# Mutating a nanobody against a DUF2513 protein

The target is a DUF2513 domain-containing protein from Alteromonadaceae.

Target sequence: MKPNIEYTAQILDKFESCEQPQLSFVELWNSFVLQEDSNEFVFHFRLLVENGLISRHDMISRPISSLGLHYSSPSDITIFDAQLRLTQQGHDFAKALNNREVLAKLKDGFKEAPFKVIFDGSQQLLTHFFKKKIDSLTAE

Starting nanobody, numbered sequentially rather than by an antibody scheme: QVQLQESGGGLVQAGGSLRLSCAASGSISSLDQMGWYRQAPGKQREFVAISHSKQKVTAGSVKGRFTISRDNAKNTVYLQMNSLEPEDTAVYYCNVGTKKGEYWGQGTQVTVSA

Every structure and binding outcome here comes from computation, not from experiment.

## Round 1: K54Y/K56H

Both mutations fall in the nanobody's CDR2. K54 only grazes target S75, while K56 pairs its backbone with target S75 and I77 and rests against D76.

K54Y/K56H is likely a major setback, and the starting design remains the parent sequence. The variant cannot be placed reliably on the target, so there are no contacts to show which mutation is responsible.

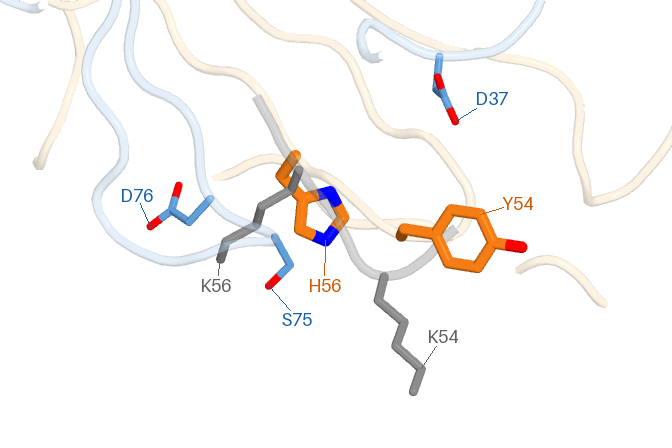
K54Y and K56H near target D37, S75 and D76, with old side chains gray, new ones orange and target residues blue. In every panel, a dashed line is a polar contact in that particular model; the text follows the consensus of the predictions, so the two can differ.

## Round 2: I50L/K54E

In CDR2, I50 lies against target W29, and K54 skims target S75.

Incorporating I50L/K54E is predicted to boost affinity, making this the new parent sequence. L50 now sits against target S38, while E54 still hardly reaches S75. Leucine branches farther from the backbone than isoleucine and may fit better here, but the charge reversal at 54 could also contribute.

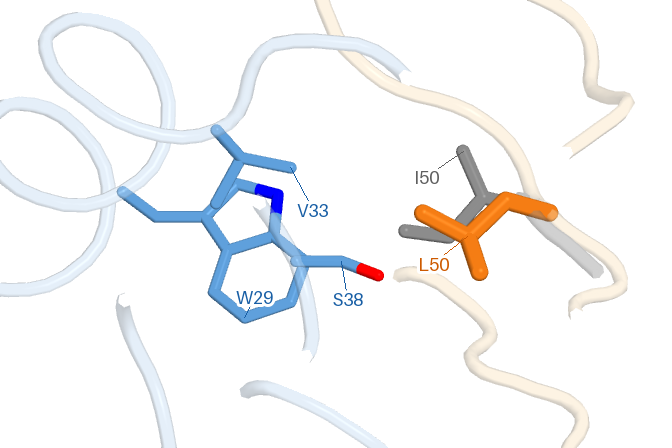
I50L with target W29, V33 and S38.

## Round 3: T58P/N95D

T58 in CDR2 forms backbone hydrogen bonds with I77 and I79 on a target strand. N95 in CDR3 has no lasting target contact.

In terms of predicted binding, T58P/N95D is a long step backward from the parent sequence. No convincing complex emerges. Proline lacks the amide hydrogen used in strand pairing, a plausible cause, although the new charge at 95 may matter too.

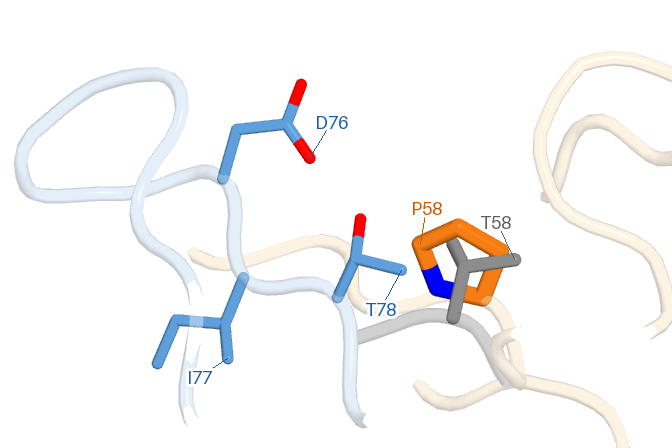
T58P, overlaid on the parent's pose, with target D76, I77 and T78.

## Round 4: Q33G/G97R

Q33 in CDR1 hydrogen-bonds to target S38, while G97 in CDR3 makes no consistent contact.

After Q33G/G97R, the computed affinity is lower, and the parent sequence stays. G33 loses touch with the target. R97 hydrogen-bonds to the backbone of target V33, L34 and E36, and nanobody K63 gains a bond to target T78. Losing the glutamine may outweigh these gains, or arginine may carry its own cost.

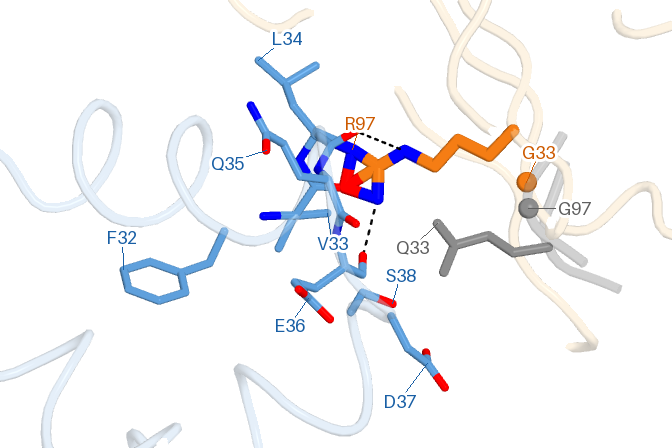
Q33G and G97R along target residues F32 through S38.

## Round 5: V57I/E102S

V57 in CDR2 nestles against target W29, I77 and I79. E102 in CDR3 leans on target Q35.

In the V57I/E102S variant, the modelled interaction is strengthened, and both mutations join the parent sequence. I57 keeps the same hydrophobic partners, perhaps filling the space more fully with its extra carbon. S102 hydrogen-bonds to the backbone of target L34. Either change could account for the gain.

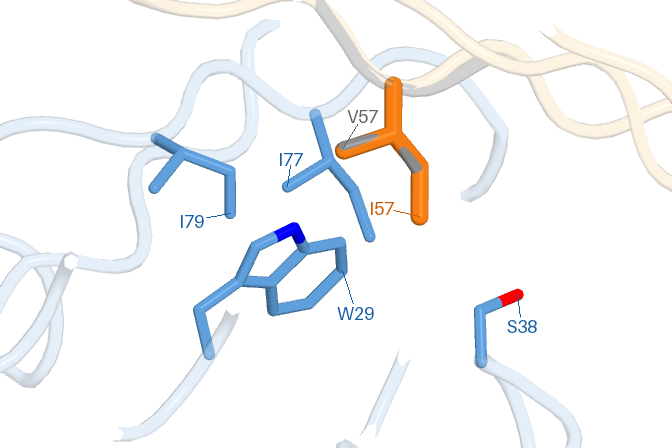
V57I with target W29, S38, I77 and I79.

## Round 6: L50T/S102G

Nanobody L50 rests on target S38, and S102 bonds to the backbone of target L34.

The model suggests that L50T/S102G leaves affinity lower than before, so neither mutation is kept. T50 scarcely reaches S38, and G102 has no stable contact. Nanobody Y37 gains a bond to the target's V33 backbone and K56 meets target D76, but these apparently cannot make up for the trimmed side chains.

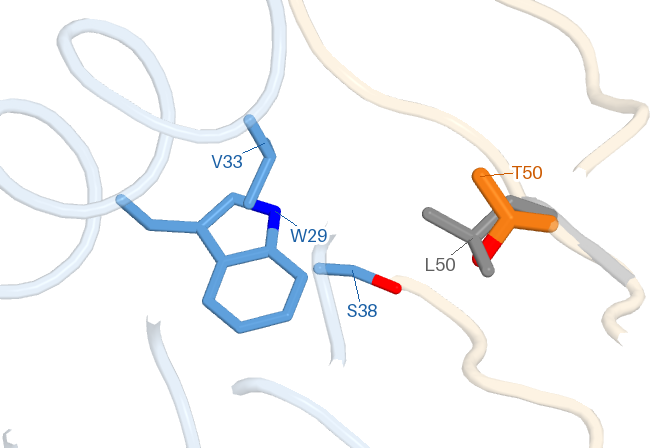
L50T with target W29, V33 and S38.

## Round 7: Q33L/T58V

Nanobody Q33 hydrogen-bonds to the side chain and backbone of target S38, while T58 pairs with target I77 and I79.

Q33L/T58V is likely a severe setback and is dropped. The prediction settles on no dependable binding mode. Both mutations replace polar groups with hydrocarbon, so lost hydrogen bonding is a reasonable suspect, though their effects cannot be separated.

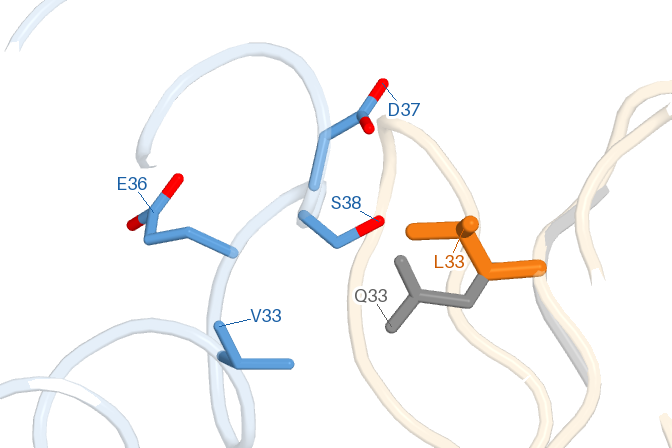
Q33L, overlaid on the parent's pose, with target V33, E36, D37 and S38.

## Round 8: G97K

This lone CDR3 mutation replaces a glycine that has no persistent contact with the target.

Incorporating G97K is expected to raise affinity, and it enters the parent sequence. K97 hydrogen-bonds to the backbone of target V33 and L34 and lies along Q35 and E36. A target helix ends here, and exposed carbonyls at a helix end probably suit lysine's positive charge. Nanobody Y37 also gains a bond to the V33 backbone and R45 meets L34, while S102 loses its bond to L34.

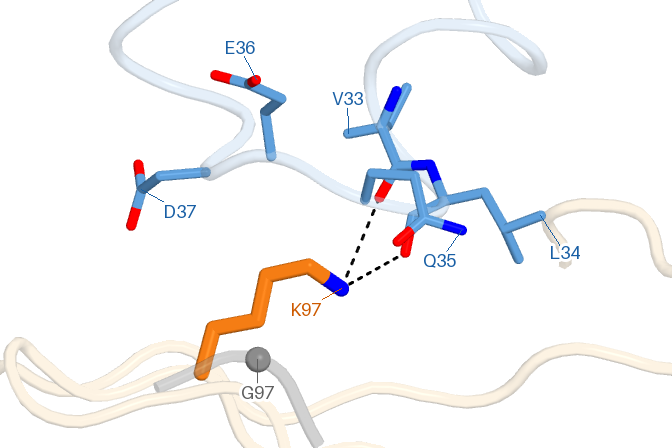
G97K beside target V33, L34, Q35, E36 and D37.

## Round 9: T58L/K97G

Nanobody T58 pairs with the target strand, and K97 engages target V33 through E36.

For predicted binding, T58L/K97G is a big step back from the parent sequence, and no trustworthy complex forms. Reverting K97 presumably surrenders its benefit. Yet only T58L distinguishes this variant from the round 5 design, which does dock in the model, so leucine at 58 appears harmful in itself.

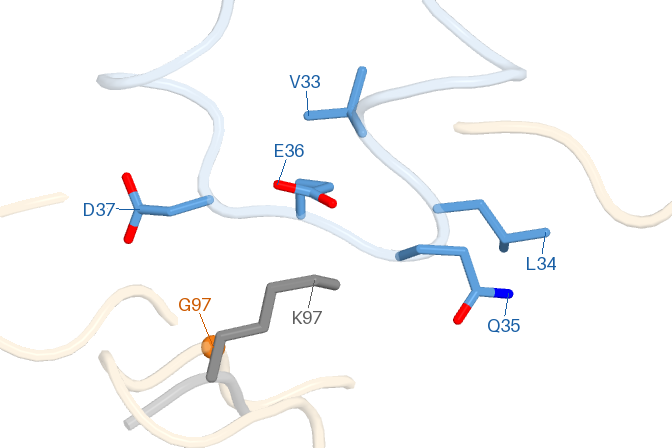
K97G, overlaid on the parent's pose, with target V33 through D37.

## Round 10: I57L/T58I

In CDR2, I57 touches target W29, I77 and I79, while T58 bonds to the backbone of I77 and I79.

After I57L/T58I, predicted affinity is much lower, and the pair is discarded. Both positions lose target I77, although I58 now touches T78. Nanobody K63 also loses its salt bridge to target D76. The reshaped side chains may pry the paired strands partly apart.

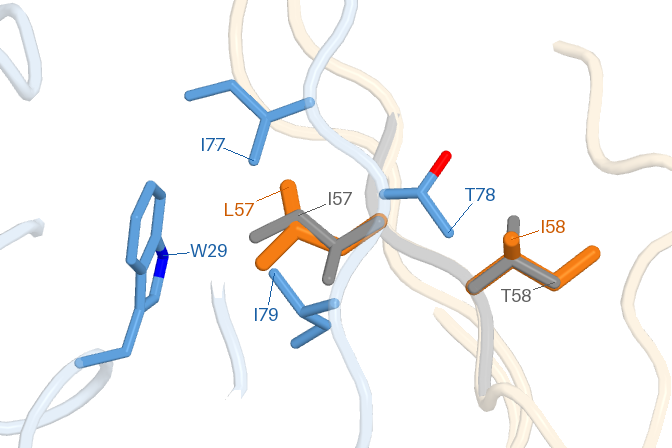
I57L and T58I with target W29, I77, T78 and I79, the old binder overlaid on the new pose.

## Round 11: Q33R/H52N

Nanobody Q33 bonds to target S38, and H52 in CDR2 bonds to the flanking target residues D37 and N39.

In the Q33R/H52N variant, the computed interaction is weakened, so the parent sequence stands. R33 bonds to the backbone of target V33 and E36, while N52 only brushes S38 and N39. Nanobody K97 loses its bonds to the helix end, and L50 leaves S38. Arginine may be competing with K97 for the same site, while asparagine may be too short to replace histidine.

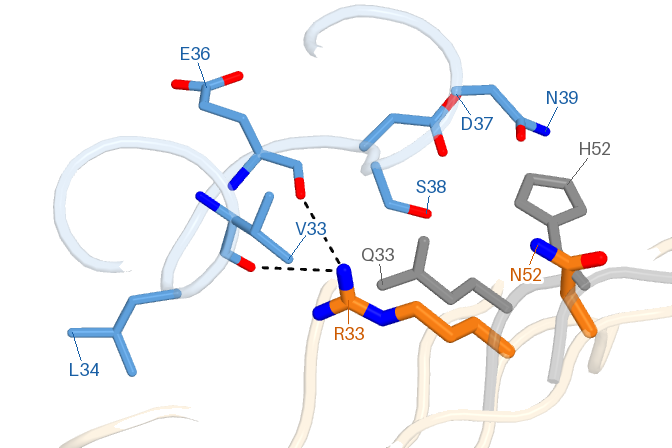
Q33R and H52N with target V33, L34 and E36 through N39.

## Round 12: T58Q/K97N

Nanobody T58 pairs with target I77 and I79, and K97 bonds to the backbone of target V33 and L34.

The model suggests that T58Q/K97N leaves affinity below that of the parent sequence. Yet Q58 keeps the pairing and adds bonds to target D76 and T78, and N97 still bonds to the helix end. Losses elsewhere may offset this: nanobody R45 leaves target L34, and F47 and H52 lose bonds to target N30 and N39, respectively.

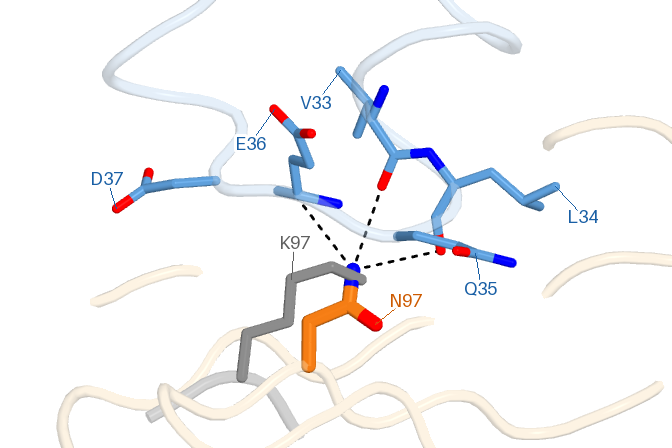
K97N beside target V33 through D37.

## Round 13: H52I/T58V

In CDR2, H52 hydrogen-bonds to target D37 and N39, and T58 pairs with the target strand.

H52I/T58V is likely a large setback and is not retained. I52 cannot make histidine's side-chain bonds and merely skims the target loop, while nanobody L50 loses target S38. V58 preserves the backbone pairing. The visible damage centres on position 52, but threonine's missing hydroxyl could also count.

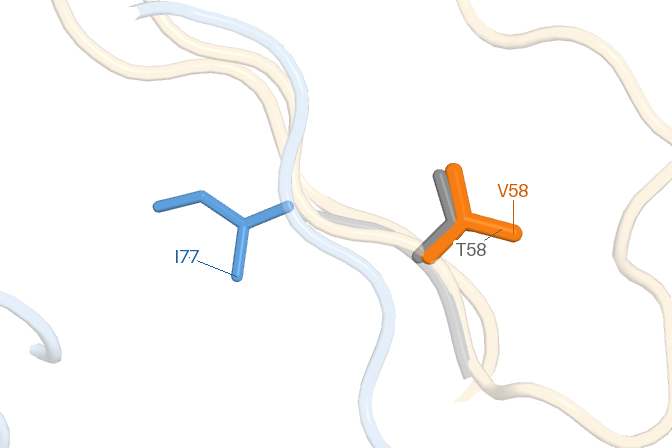
T58V beside target I77.

## Round 14: K56R

K56 in CDR2 holds target S75 and I77 through backbone hydrogen bonds.

Incorporating K56R is predicted to leave affinity essentially unaltered, so the parent sequence keeps lysine. R56 maintains the pairing and adds a salt bridge to target D76. That may bring little because nanobody K63 already pairs with D76, or because pulling charges out of water offsets their attraction.

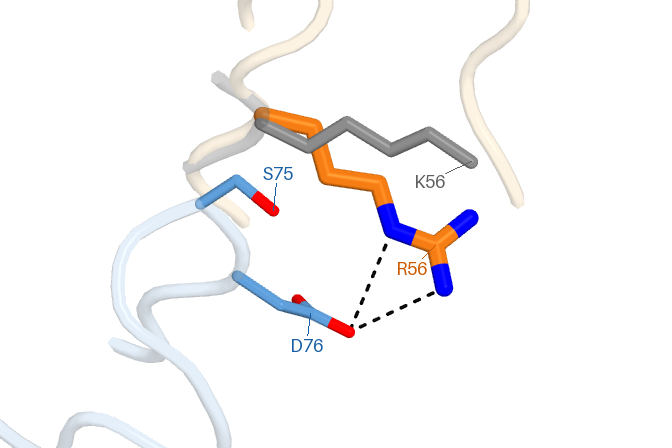
K56R with target S75 and D76.

## Round 15: Q55L

Q55 in CDR2 lies against target S75 and I77.

In terms of modelled binding, Q55L is neither a gain nor a loss, and it is not carried forward. L55 touches the same residues, though nanobody H52 loses its bond to target D37. Position 55 seems to provide surface contact that either side chain can supply.

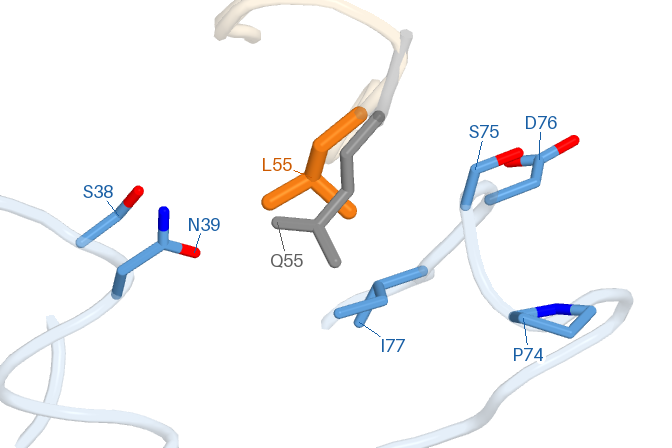
Q55L with target S38, N39 and P74 through I77.

## Round 16: T58Y/K97V

Nanobody T58 pairs with target I77 and I79, while K97 caps the target helix at V33 and L34.

After T58Y/K97V, expected affinity is far lower, and the parent sequence is unchanged. Y58 retains the pairing, but V97 only rests on target E36. Nanobody Y37 and R45 also lose interactions with the helix, although S102 regains its bond to target L34. Valine cannot cap a helix with its side chain, which may explain part of the loss, and the bulky tyrosine may add to it.

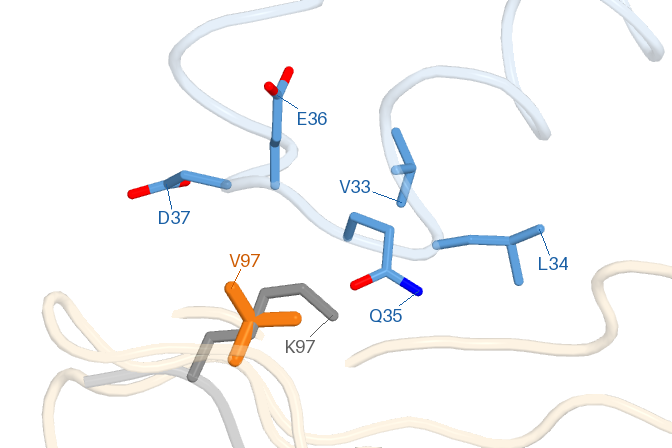
K97V beside target V33 through D37.

## Round 17: Q33T/H52K

Nanobody Q33 bonds to target S38, and H52 to target D37 and N39.

In the Q33T/H52K variant, the predicted interaction is roughly preserved, and the parent sequence stays. T33 hardly touches the target, but K52 forms a salt bridge with D37 and still contacts N39. That bridge may balance several costs: nanobody D32 sits near the like-charged D37, L50 leaves S38, and K97 loses its bond to target L34.

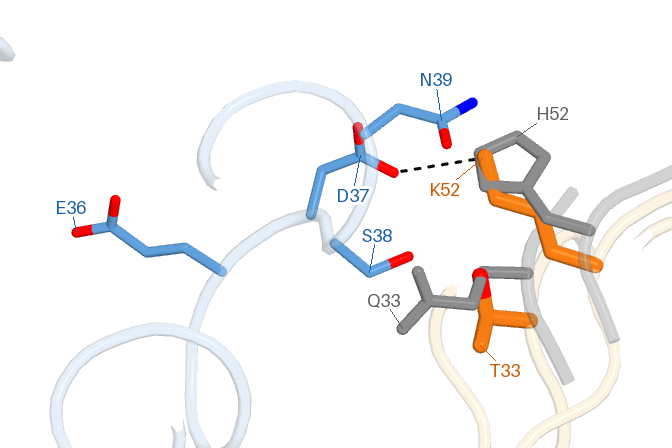
Q33T and H52K with target E36, D37, S38 and N39.

## What this target wants from a binder

The best design is the round 8 sequence, carrying I50L/K54E/V57I/G97K/E102S. Its predicted binding is far better than the starting nanobody's, and its interface is modelled with confidence.

Final sequence: QVQLQESGGGLVQAGGSLRLSCAASGSISSLDQMGWYRQAPGKQREFVALSHSEQKITAGSVKGRFTISRDNAKNTVYLQMNSLEPEDTAVYYCNVKTKKGSYWGQGTQVTVSA

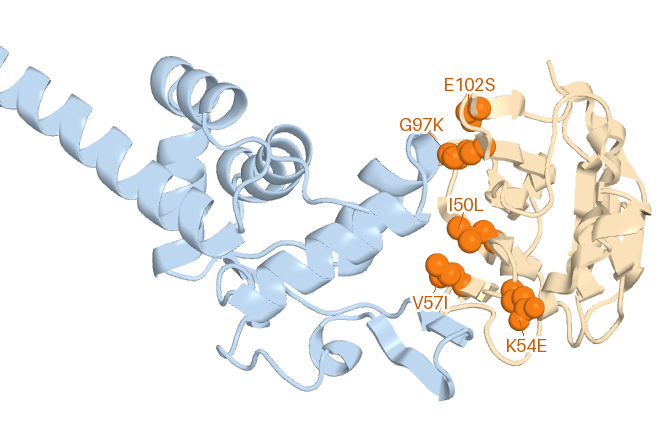
The final complex, with the target pale blue, the nanobody pale orange and side chains that differ from the start as orange spheres.

The predictions favor backbone pairing of nanobody K56, T58 and G60 with target S75, I77 and I79. Alongside it, hydrophobic I57 covers target W29, I77 and I79, F47 adds contact with W29, and K63 bridges to target D76. Threonine is the safest choice at 58. Every variant replacing it fares worse, even with the pairing intact, though each carries a second mutation.

At the end of the target helix, the predictions favor a long, positive hydrogen-bond donor at nanobody position 97, where lysine is the only gain traced to a single mutation. Framework residues Y37, R45 and W104 gather around target L34.

Facing target D37 through N39, they favor polar residues at nanobody positions 33 and 52, with glutamine and histidine about equal to threonine and lysine, and with L50 nearby. Nanobody position 55 tolerates leucine, and 56 tolerates arginine.

The results argue against hydrophobic replacements at 33, 52, 58 and 97, and against anything that loosens the strand pairing. They also warn against judging a mutation by its new contacts alone, since an added hydrogen bond or salt bridge need not improve predicted binding.